Student: The target is a DUF424 domain-containing protein from Archaea: MITMKVTNINGEILLAAADSELVGREFRSGRLHINVKPEFYGEMKVSDETFLSTMNICTIANLVGRHVIDLAIKANFIDPENVINIGDVPHAQMARMPE

The starting antibody Fv, numbered sequentially along each chain, is: VH: EVQLQESGTELVKPGASVKISCKASGYNVFSRATHWVKQRPEQGLEWIGYIYPSVDLLKYNEKFKVKATLTADQSSSTAYMQLNSLTSEDSAVYFCKRPHNRAPGREYWGQGTTLTVSS VL: DIELTQSPSSLSASLGGKVTITCKASQDIGNFVGWYQHKPGKGPRLLIHYNQGLLPGIPSRFRGSGSGRDYSFSISNLEGGDIATYYCLQTFDGETFGGGTKLEIK

The predicted pose of the binder on its target:
């Protein structure tokens, strides 16, 4: 399952999405660290389709987890080369330029 | 430009099947979800389901799960909806649509396919 | 399946006036609501996505609001071209259209 939060700030849509099992956990590998805070990634569990539909409309996406990252790669939202691994946990961001 | 072109008007007999097509131009149908919508004048709009081939997703409204079968063909960039065991309740206009995308910032609909099931 | 209850089913209003249409979902749908305009002989036209996002070319006199299960859509400064049937649509899990609201302008 995917957990995500959508924030709309002055027409800019920020999507924060994580594999649901990662929410509330911290991961560290060397100097890299990520805290998958429920305050940022939310509590709303969504389907893969709802996640992908939101990726179509967001300005910025912050993604954590193998499932959300693999979906985003398959749908051509992110380049695999831009994925940062924190141990076994992948993380990536996507941004669109303003029109 | 992005366009969705549906097959033409269909007149069919009860009990038959029909396959409605939706050809995507300006992109390949595999790269986005294609949704199907039924319109009847007194019953309004009903969502049938979607197919999203590149990520292997397929979902039906439970009401249509037996009635409809959604498929897509990559080489022709065409989505299809087959409707089985037709009855007068299936007489309607059927639209395909591509969900809203921030760039170019619009939702695309086919022109609609009018299906008439005559006894 | 998520249900949407759209109210009212019909409206009559004056040119230059304002109308409001409501849409109540059977569960929290997280602002995943769209609003459509449908005129006879034409396909449906998406006006607002994600509750408050106007599509390009849609005037700001069209407005969406609400949260959770309760959503509203308004049209200000009504024009004759606004005569249509309006639908809400949830996109949180699959899709569900509301029952529609026929708008007449007298």

Tutor: Every structure here is computed, and every binding outcome is inferred from those models rather than measured.

Student: The first variant pairs heavy L57F with light Y50F. Heavy Leu57 rests against target Asp48 and Glu49, and light Tyr50 against target Val6 and Ile57. What happens?

Tutor: The pair is expected to hurt. Both phenylalanines keep those contacts, and heavy Phe57 adds target Leu52, but the antibody shifts and light Phe32 and Phe92 leave target Met44. That loss may outweigh new hydrogen bonds elsewhere.

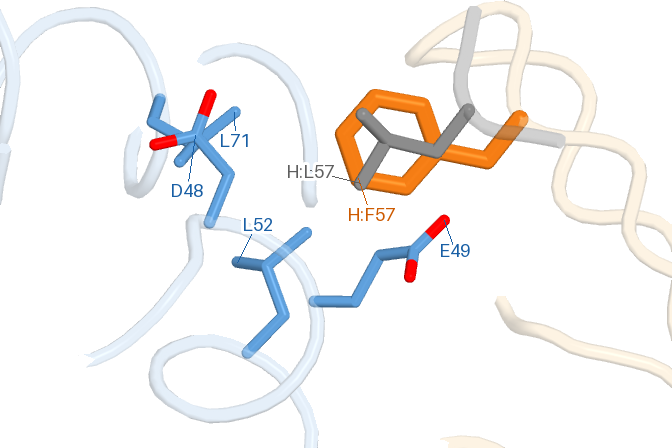
Heavy L57F beside target Asp48, Glu49 and Leu52, with the old side chain gray, the new one orange and target residues blue. Dashes in these pictures mark polar contacts in a single prediction; a bond that most other predictions lack is treated as absent in the text.

Student: What about heavy Y50R and H100V? The tyrosine contacts target Glu49, and the histidine target Ile57.

Tutor: Together they are expected to hurt badly. No reliable binding position emerges, so contacts cannot explain why. The starting design remains the current lead.

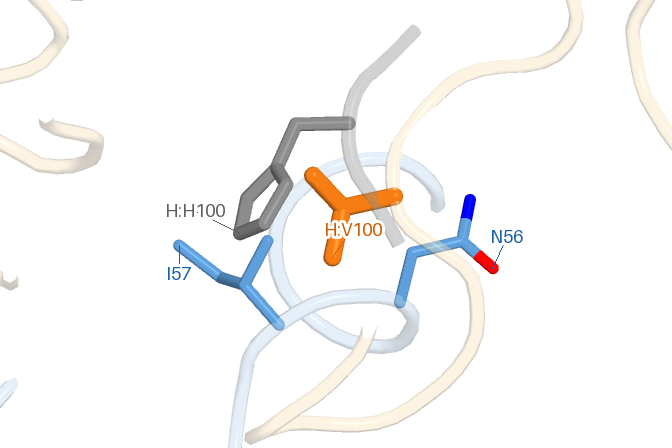
Heavy H100V near target Asn56 and Ile57.

Student: And heavy L57V alone, shortening the leucine that lies against target Asp48 and Glu49?

Tutor: That is expected to hurt. Valine only grazes target Glu49, while heavy Tyr50 and Tyr52 lose their packing against target Glu49 and Leu52, respectively. The position probably needs more reach than valine offers.

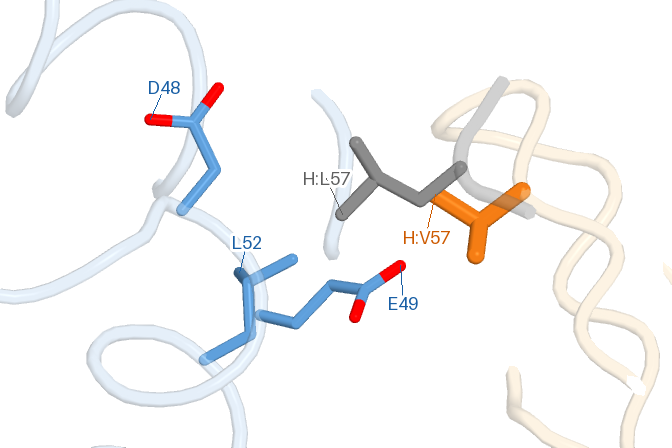
Heavy L57V with target Asp48, Glu49 and Leu52.

Student: Next come heavy H100Y and light D93E. The histidine sits against target Ile57, and the aspartate brushes target Thr50.

Tutor: These are expected to help, and both enter the current lead. Heavy Tyr100 still meets target Ile57, light Glu93 stays peripheral, and heavy Asn101 gains hydrogen bonds to target Asn56 and Arg96. Tyrosine may seat its loop better, though neither mutation is tested alone.

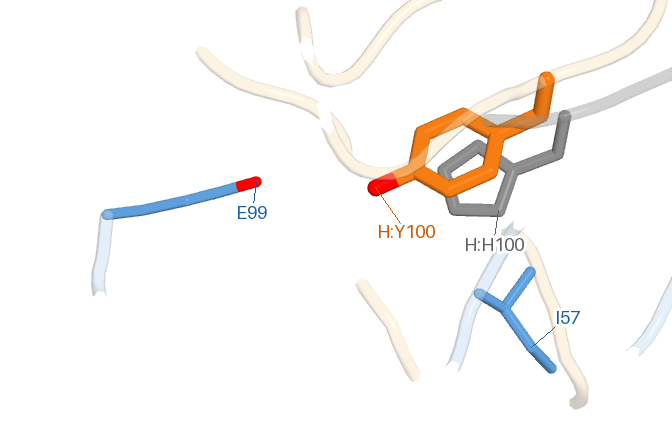
Heavy H100Y alongside target Ile57 and Glu99.

Student: Now take heavy S31N, L57H and R102Q with light E93N. Heavy Ser31 and light Glu93 hardly reach the target, and heavy Leu57 meets target Asp48 and Glu49. Heavy Arg102 lies against target Ile57, Thr59 and Arg96, and hydrogen-bonds to the target backbone at Asn56 and Ile57.

Tutor: The combination is expected to hurt. Heavy Asn31 gains a hydrogen bond to target Asn76, but heavy His57 loses target Glu49, and heavy Gln102 loses the bond to target Ile57. Glutamine may be too short to make it.

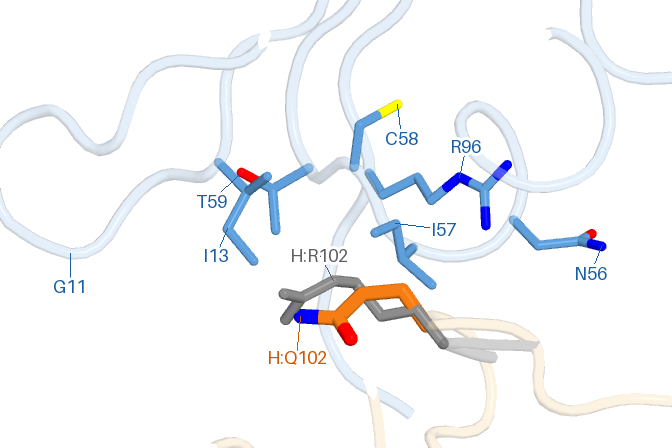
Heavy R102Q among target Asn56, Ile57, Thr59 and Arg96.

Student: Another variant combines heavy S31D, Y100P and R102L with light F32V. The heavy residues have the contacts just described, and light Phe32 leans on target Thr50 and Thr54.

Tutor: It is expected to hurt severely. The antibody moves, light Val32 has no stable contact, heavy Leu102 keeps only target Asn56 and Arg96, and heavy Asn101 lets go of target Asn56. Smaller side chains and a proline constraining the loop could all contribute.

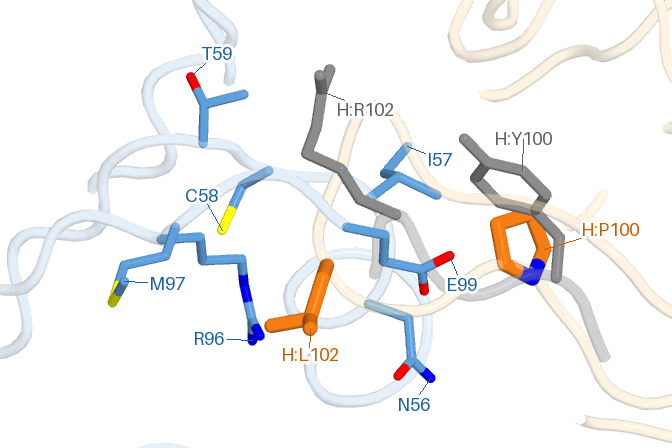
Heavy R102L and Y100P near target Asn56, Ile57, Thr59 and Arg96.

Student: Light Gly30 makes no lasting target contact. What does G30H do there?

Tutor: This mutation is expected to help, and it joins the current lead. The histidine settles against target Met44, and light His49 meets target Ile57, although contacts with target Thr54 and Ile13 drop away. A ring probably covers methionine surface that glycine leaves exposed.

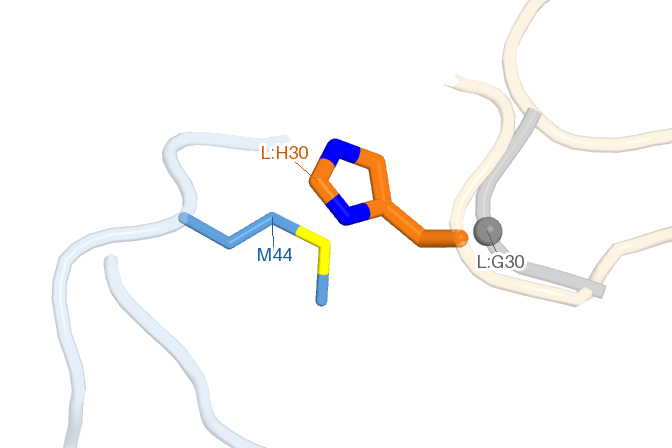
Light G30H beside target Met44.

Student: How about heavy Y50N and N101D with light Q52E and G53I? Heavy Tyr50 contacts target Glu49, heavy Asn101 hydrogen-bonds to target Asn56, and neither light residue has a steady partner.

Tutor: The set is expected to help, so the current lead takes all four. Heavy Asp101 forms a salt bridge with target Arg96, and light Ile53 nestles against target Ile13. Heavy Asn50 and light Glu52 make only glancing contact. The hydrophobic pairing of isoleucines is a plausible contributor, but no variant isolates it.

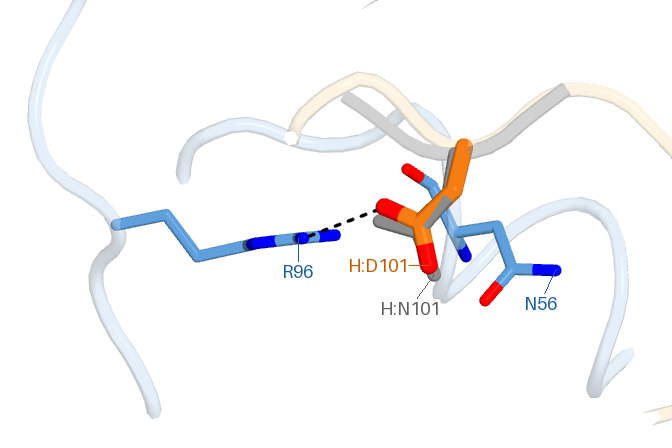
Heavy N101D with target Asn56 and Arg96.

Student: Next are heavy L58I and Y100F with light H30G and F92L. Heavy Leu58 skims target Glu49, and heavy Tyr100 meets target Ile57. Both light residues cover target Met44, and the phenylalanine also reaches target Val46.

Tutor: These are expected to hurt. Heavy Phe100 keeps target Ile57, but light Gly30 scarcely reaches target Met44, and light Leu92 loses target Val46. Thinner coverage of that hydrophobic patch is a likely cause.

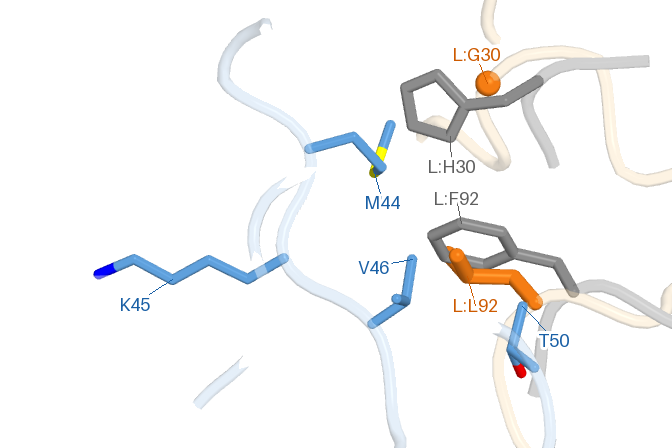
Light F92L and H30G near target Met44, Val46 and Thr50.

Student: Heavy Ala103 just brushes target Arg96. What about A103W?

Tutor: No real change is expected, and the current lead keeps alanine. Tryptophan also only brushes that arginine, so its bulk apparently finds nothing more to cover.

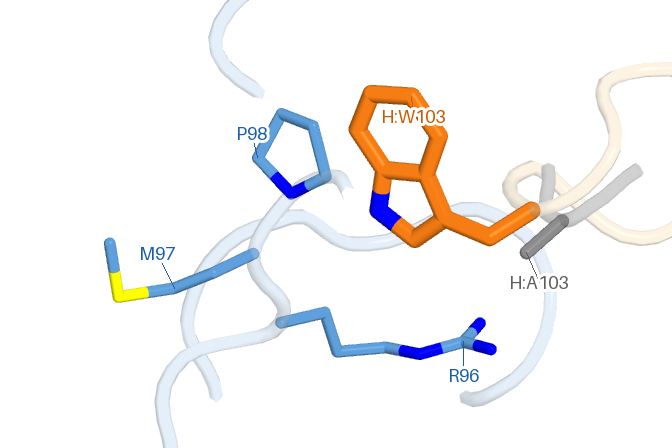
Heavy A103W beside target Arg96, Met97 and Pro98.

Student: Consider heavy Y52T and L57Q with light T91V and F92K. In order, the old residues contact target Leu52, Asp48 and Glu49, Thr50 faintly, and Met44 and Val46.

Tutor: That variant is expected to hurt. Heavy Thr52 loses target Leu52, heavy Gln57 loses target Asp48, and light Lys92 loses target Val46, while light Val91 stays marginal. Trading large hydrophobic surfaces for polar groups probably costs packing, though the blame cannot be divided.

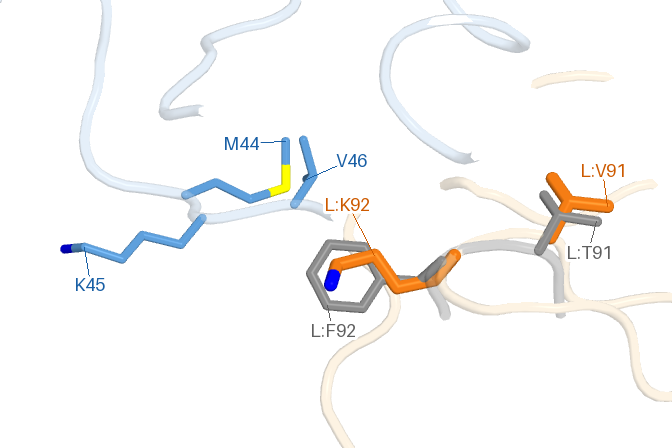
Light F92K and T91V with target Met44, Lys45 and Val46.

Student: And light T91N by itself, where the threonine grazes target Thr50?

Tutor: Predicted binding stays about level, so threonine remains. Asparagine skims target Thr50 and Ser53, seemingly too lightly to matter.

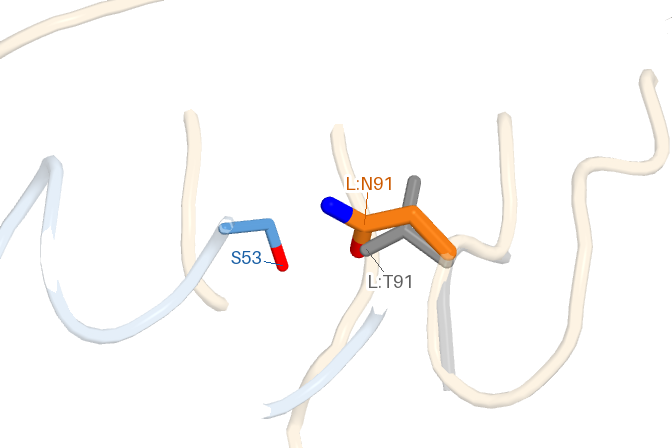
Light T91N near target Ser53.

Student: What of heavy V55T and Y100W with light P56Y and E93L? Heavy Val55 sits among target Leu52, Lys74 and Ala75, and heavy Tyr100 on target Ile57. The light residues make little or no contact.

Tutor: Together they are expected to hurt. The heavy replacements keep their partners, and some contacts appear elsewhere, so the cause is unclear. Burying threonine's hydroxyl where valine has a methyl group is one possible cost.

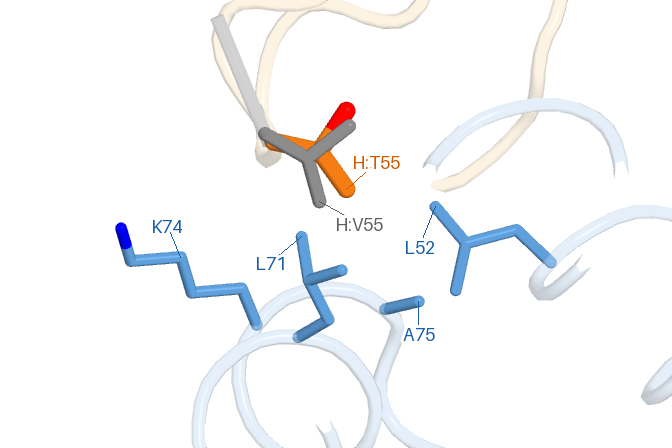
Heavy V55T among target Leu52, Leu71, Lys74 and Ala75.

Student: Back at heavy Leu57, against target Asp48 and Glu49, what does L57W do?

Tutor: It is expected to be neutral, and leucine stays. Tryptophan holds both contacts and adds target Ser47. Compared with valine, this suggests that sufficient reach matters, while extra bulk earns nothing.

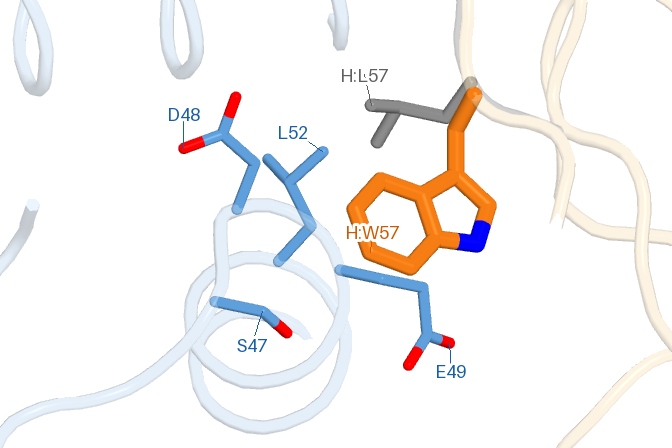
Heavy L57W alongside target Ser47, Asp48, Glu49 and Leu52.

Student: Now heavy R102G comes with light E52Y. The arginine bonds to the target backbone and lies against target Thr59 and Arg96, while the glutamate hardly touches target Asn8.

Tutor: The pair is expected to hurt. Light Tyr52 gains a hydrogen bond to target Asn8, but heavy Gly102 retains only its backbone bond to target Asn56, and heavy Asp101 loses its contacts too. Removing arginine probably both strips contacts and loosens the loop.

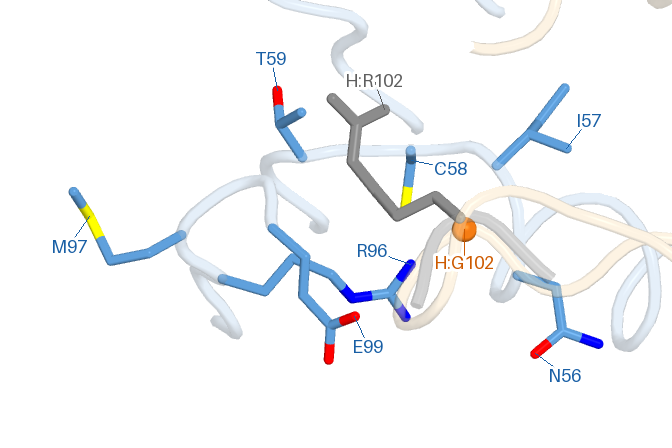
Heavy R102G near target Asn56, Ile57, Thr59 and Arg96.

Student: Heavy Asp101 touches target Asn56 and forms a salt bridge with target Arg96. How does D101S fare?

Tutor: It is expected neither to help nor to hurt, so aspartate stays. Serine keeps the asparagine contact without the salt bridge. That bridge therefore seems dispensable, perhaps because water competes well for both charges.

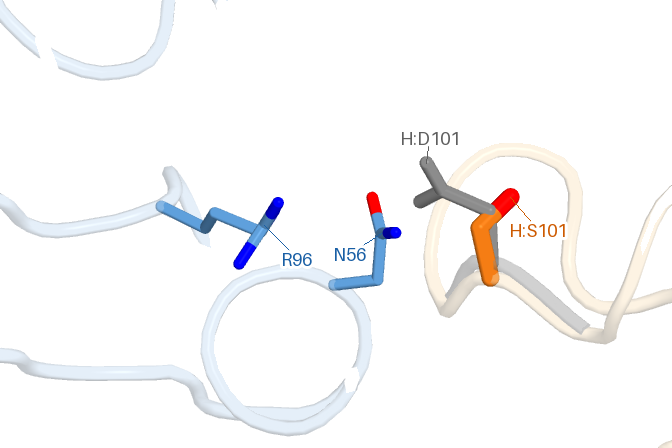
Heavy D101S with target Asn56 and Arg96.

Student: What about heavy S54N and Y100I? The serine grazes target Lys74, and the tyrosine rests on target Ile57.

Tutor: Little difference is expected, and the current lead stands. Heavy Asn54 stays marginal and heavy Ile100 only brushes the target, but heavy Arg102 gains a salt bridge to target Glu12 and a hydrogen bond to target Thr59. These may offset the lost packing.

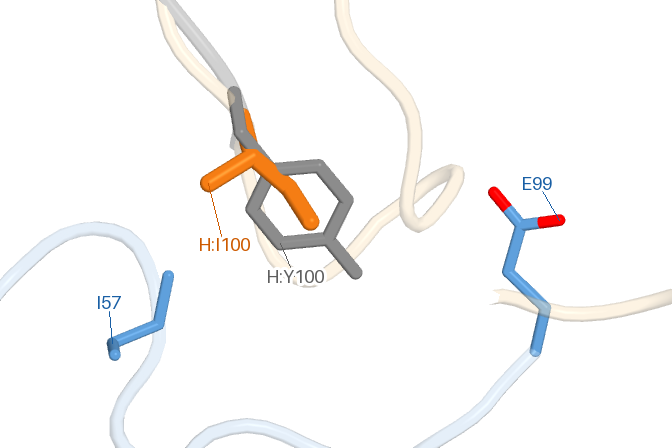
Heavy Y100I beside target Ile57 and Glu99.

Student: And light H30G alone, where the histidine lies against target Met44?

Tutor: The reversal is expected to hurt. Glycine makes only faint contact with the methionine, and light Phe92 loses target Val46. With single mutations in both directions agreeing, the histidine appears to support this patch.

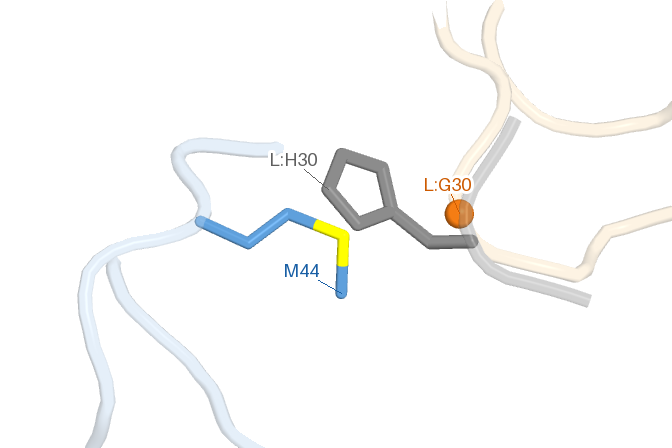
Light H30G near target Met44.

Student: Which design is best overall?

Tutor: The current lead, carrying heavy Y50N, H100Y and N101D with light G30H, Q52E, G53I and D93E. It is predicted to bind far better than the start, with a confidently modelled interface.

Its sequence is: VH: EVQLQESGTELVKPGASVKISCKASGYNVFSRATHWVKQRPEQGLEWIGNIYPSVDLLKYNEKFKVKATLTADQSSSTAYMQLNSLTSEDSAVYFCKRPYDRAPGREYWGQGTTLTVSS VL: DIELTQSPSSLSASLGGKVTITCKASQDIHNFVGWYQHKPGKGPRLLIHYNEILLPGIPSRFRGSGSGRDYSFSISNLEGGDIATYYCLQTFEGETFGGGTKLEIK

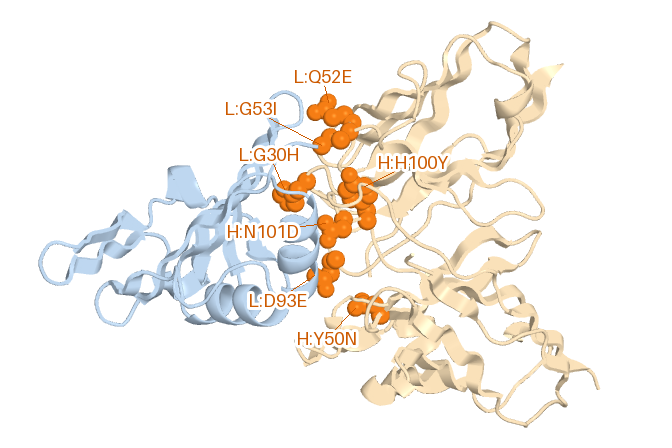
The whole final complex, with the target pale blue, the binder pale orange and side chains that differ from the start as orange spheres.

Student: So what does this target want from a binder?

Tutor: The predictions favor rings over target Met44 and Val46, supplied by light His30, Phe32 and Phe92, with the cleanest evidence for the histidine. They also favor hydrophobic contact from heavy Tyr52 and Val55 around target Leu52, and from light Ile53 at target Ile13, although that evidence comes from combined mutations.

Heavy position 57 suits leucine or tryptophan. Heavy Arg102 appears to anchor its loop through a long side chain that both packs and donates hydrogen bonds. Heavy Tyr100 and light His49 and Tyr50 surround target Ile57, though one variant tolerates isoleucine at heavy 100. The salt bridge at heavy 101 looks optional, and bulk at heavy 103 adds nothing.

The predictions argue against glycine at light 30 and valine at heavy 57. Less directly, they disfavor shortening heavy Arg102, placing proline at heavy 100, and swapping well-packed hydrophobic residues at heavy 52, heavy 55 or light 92 for polar ones.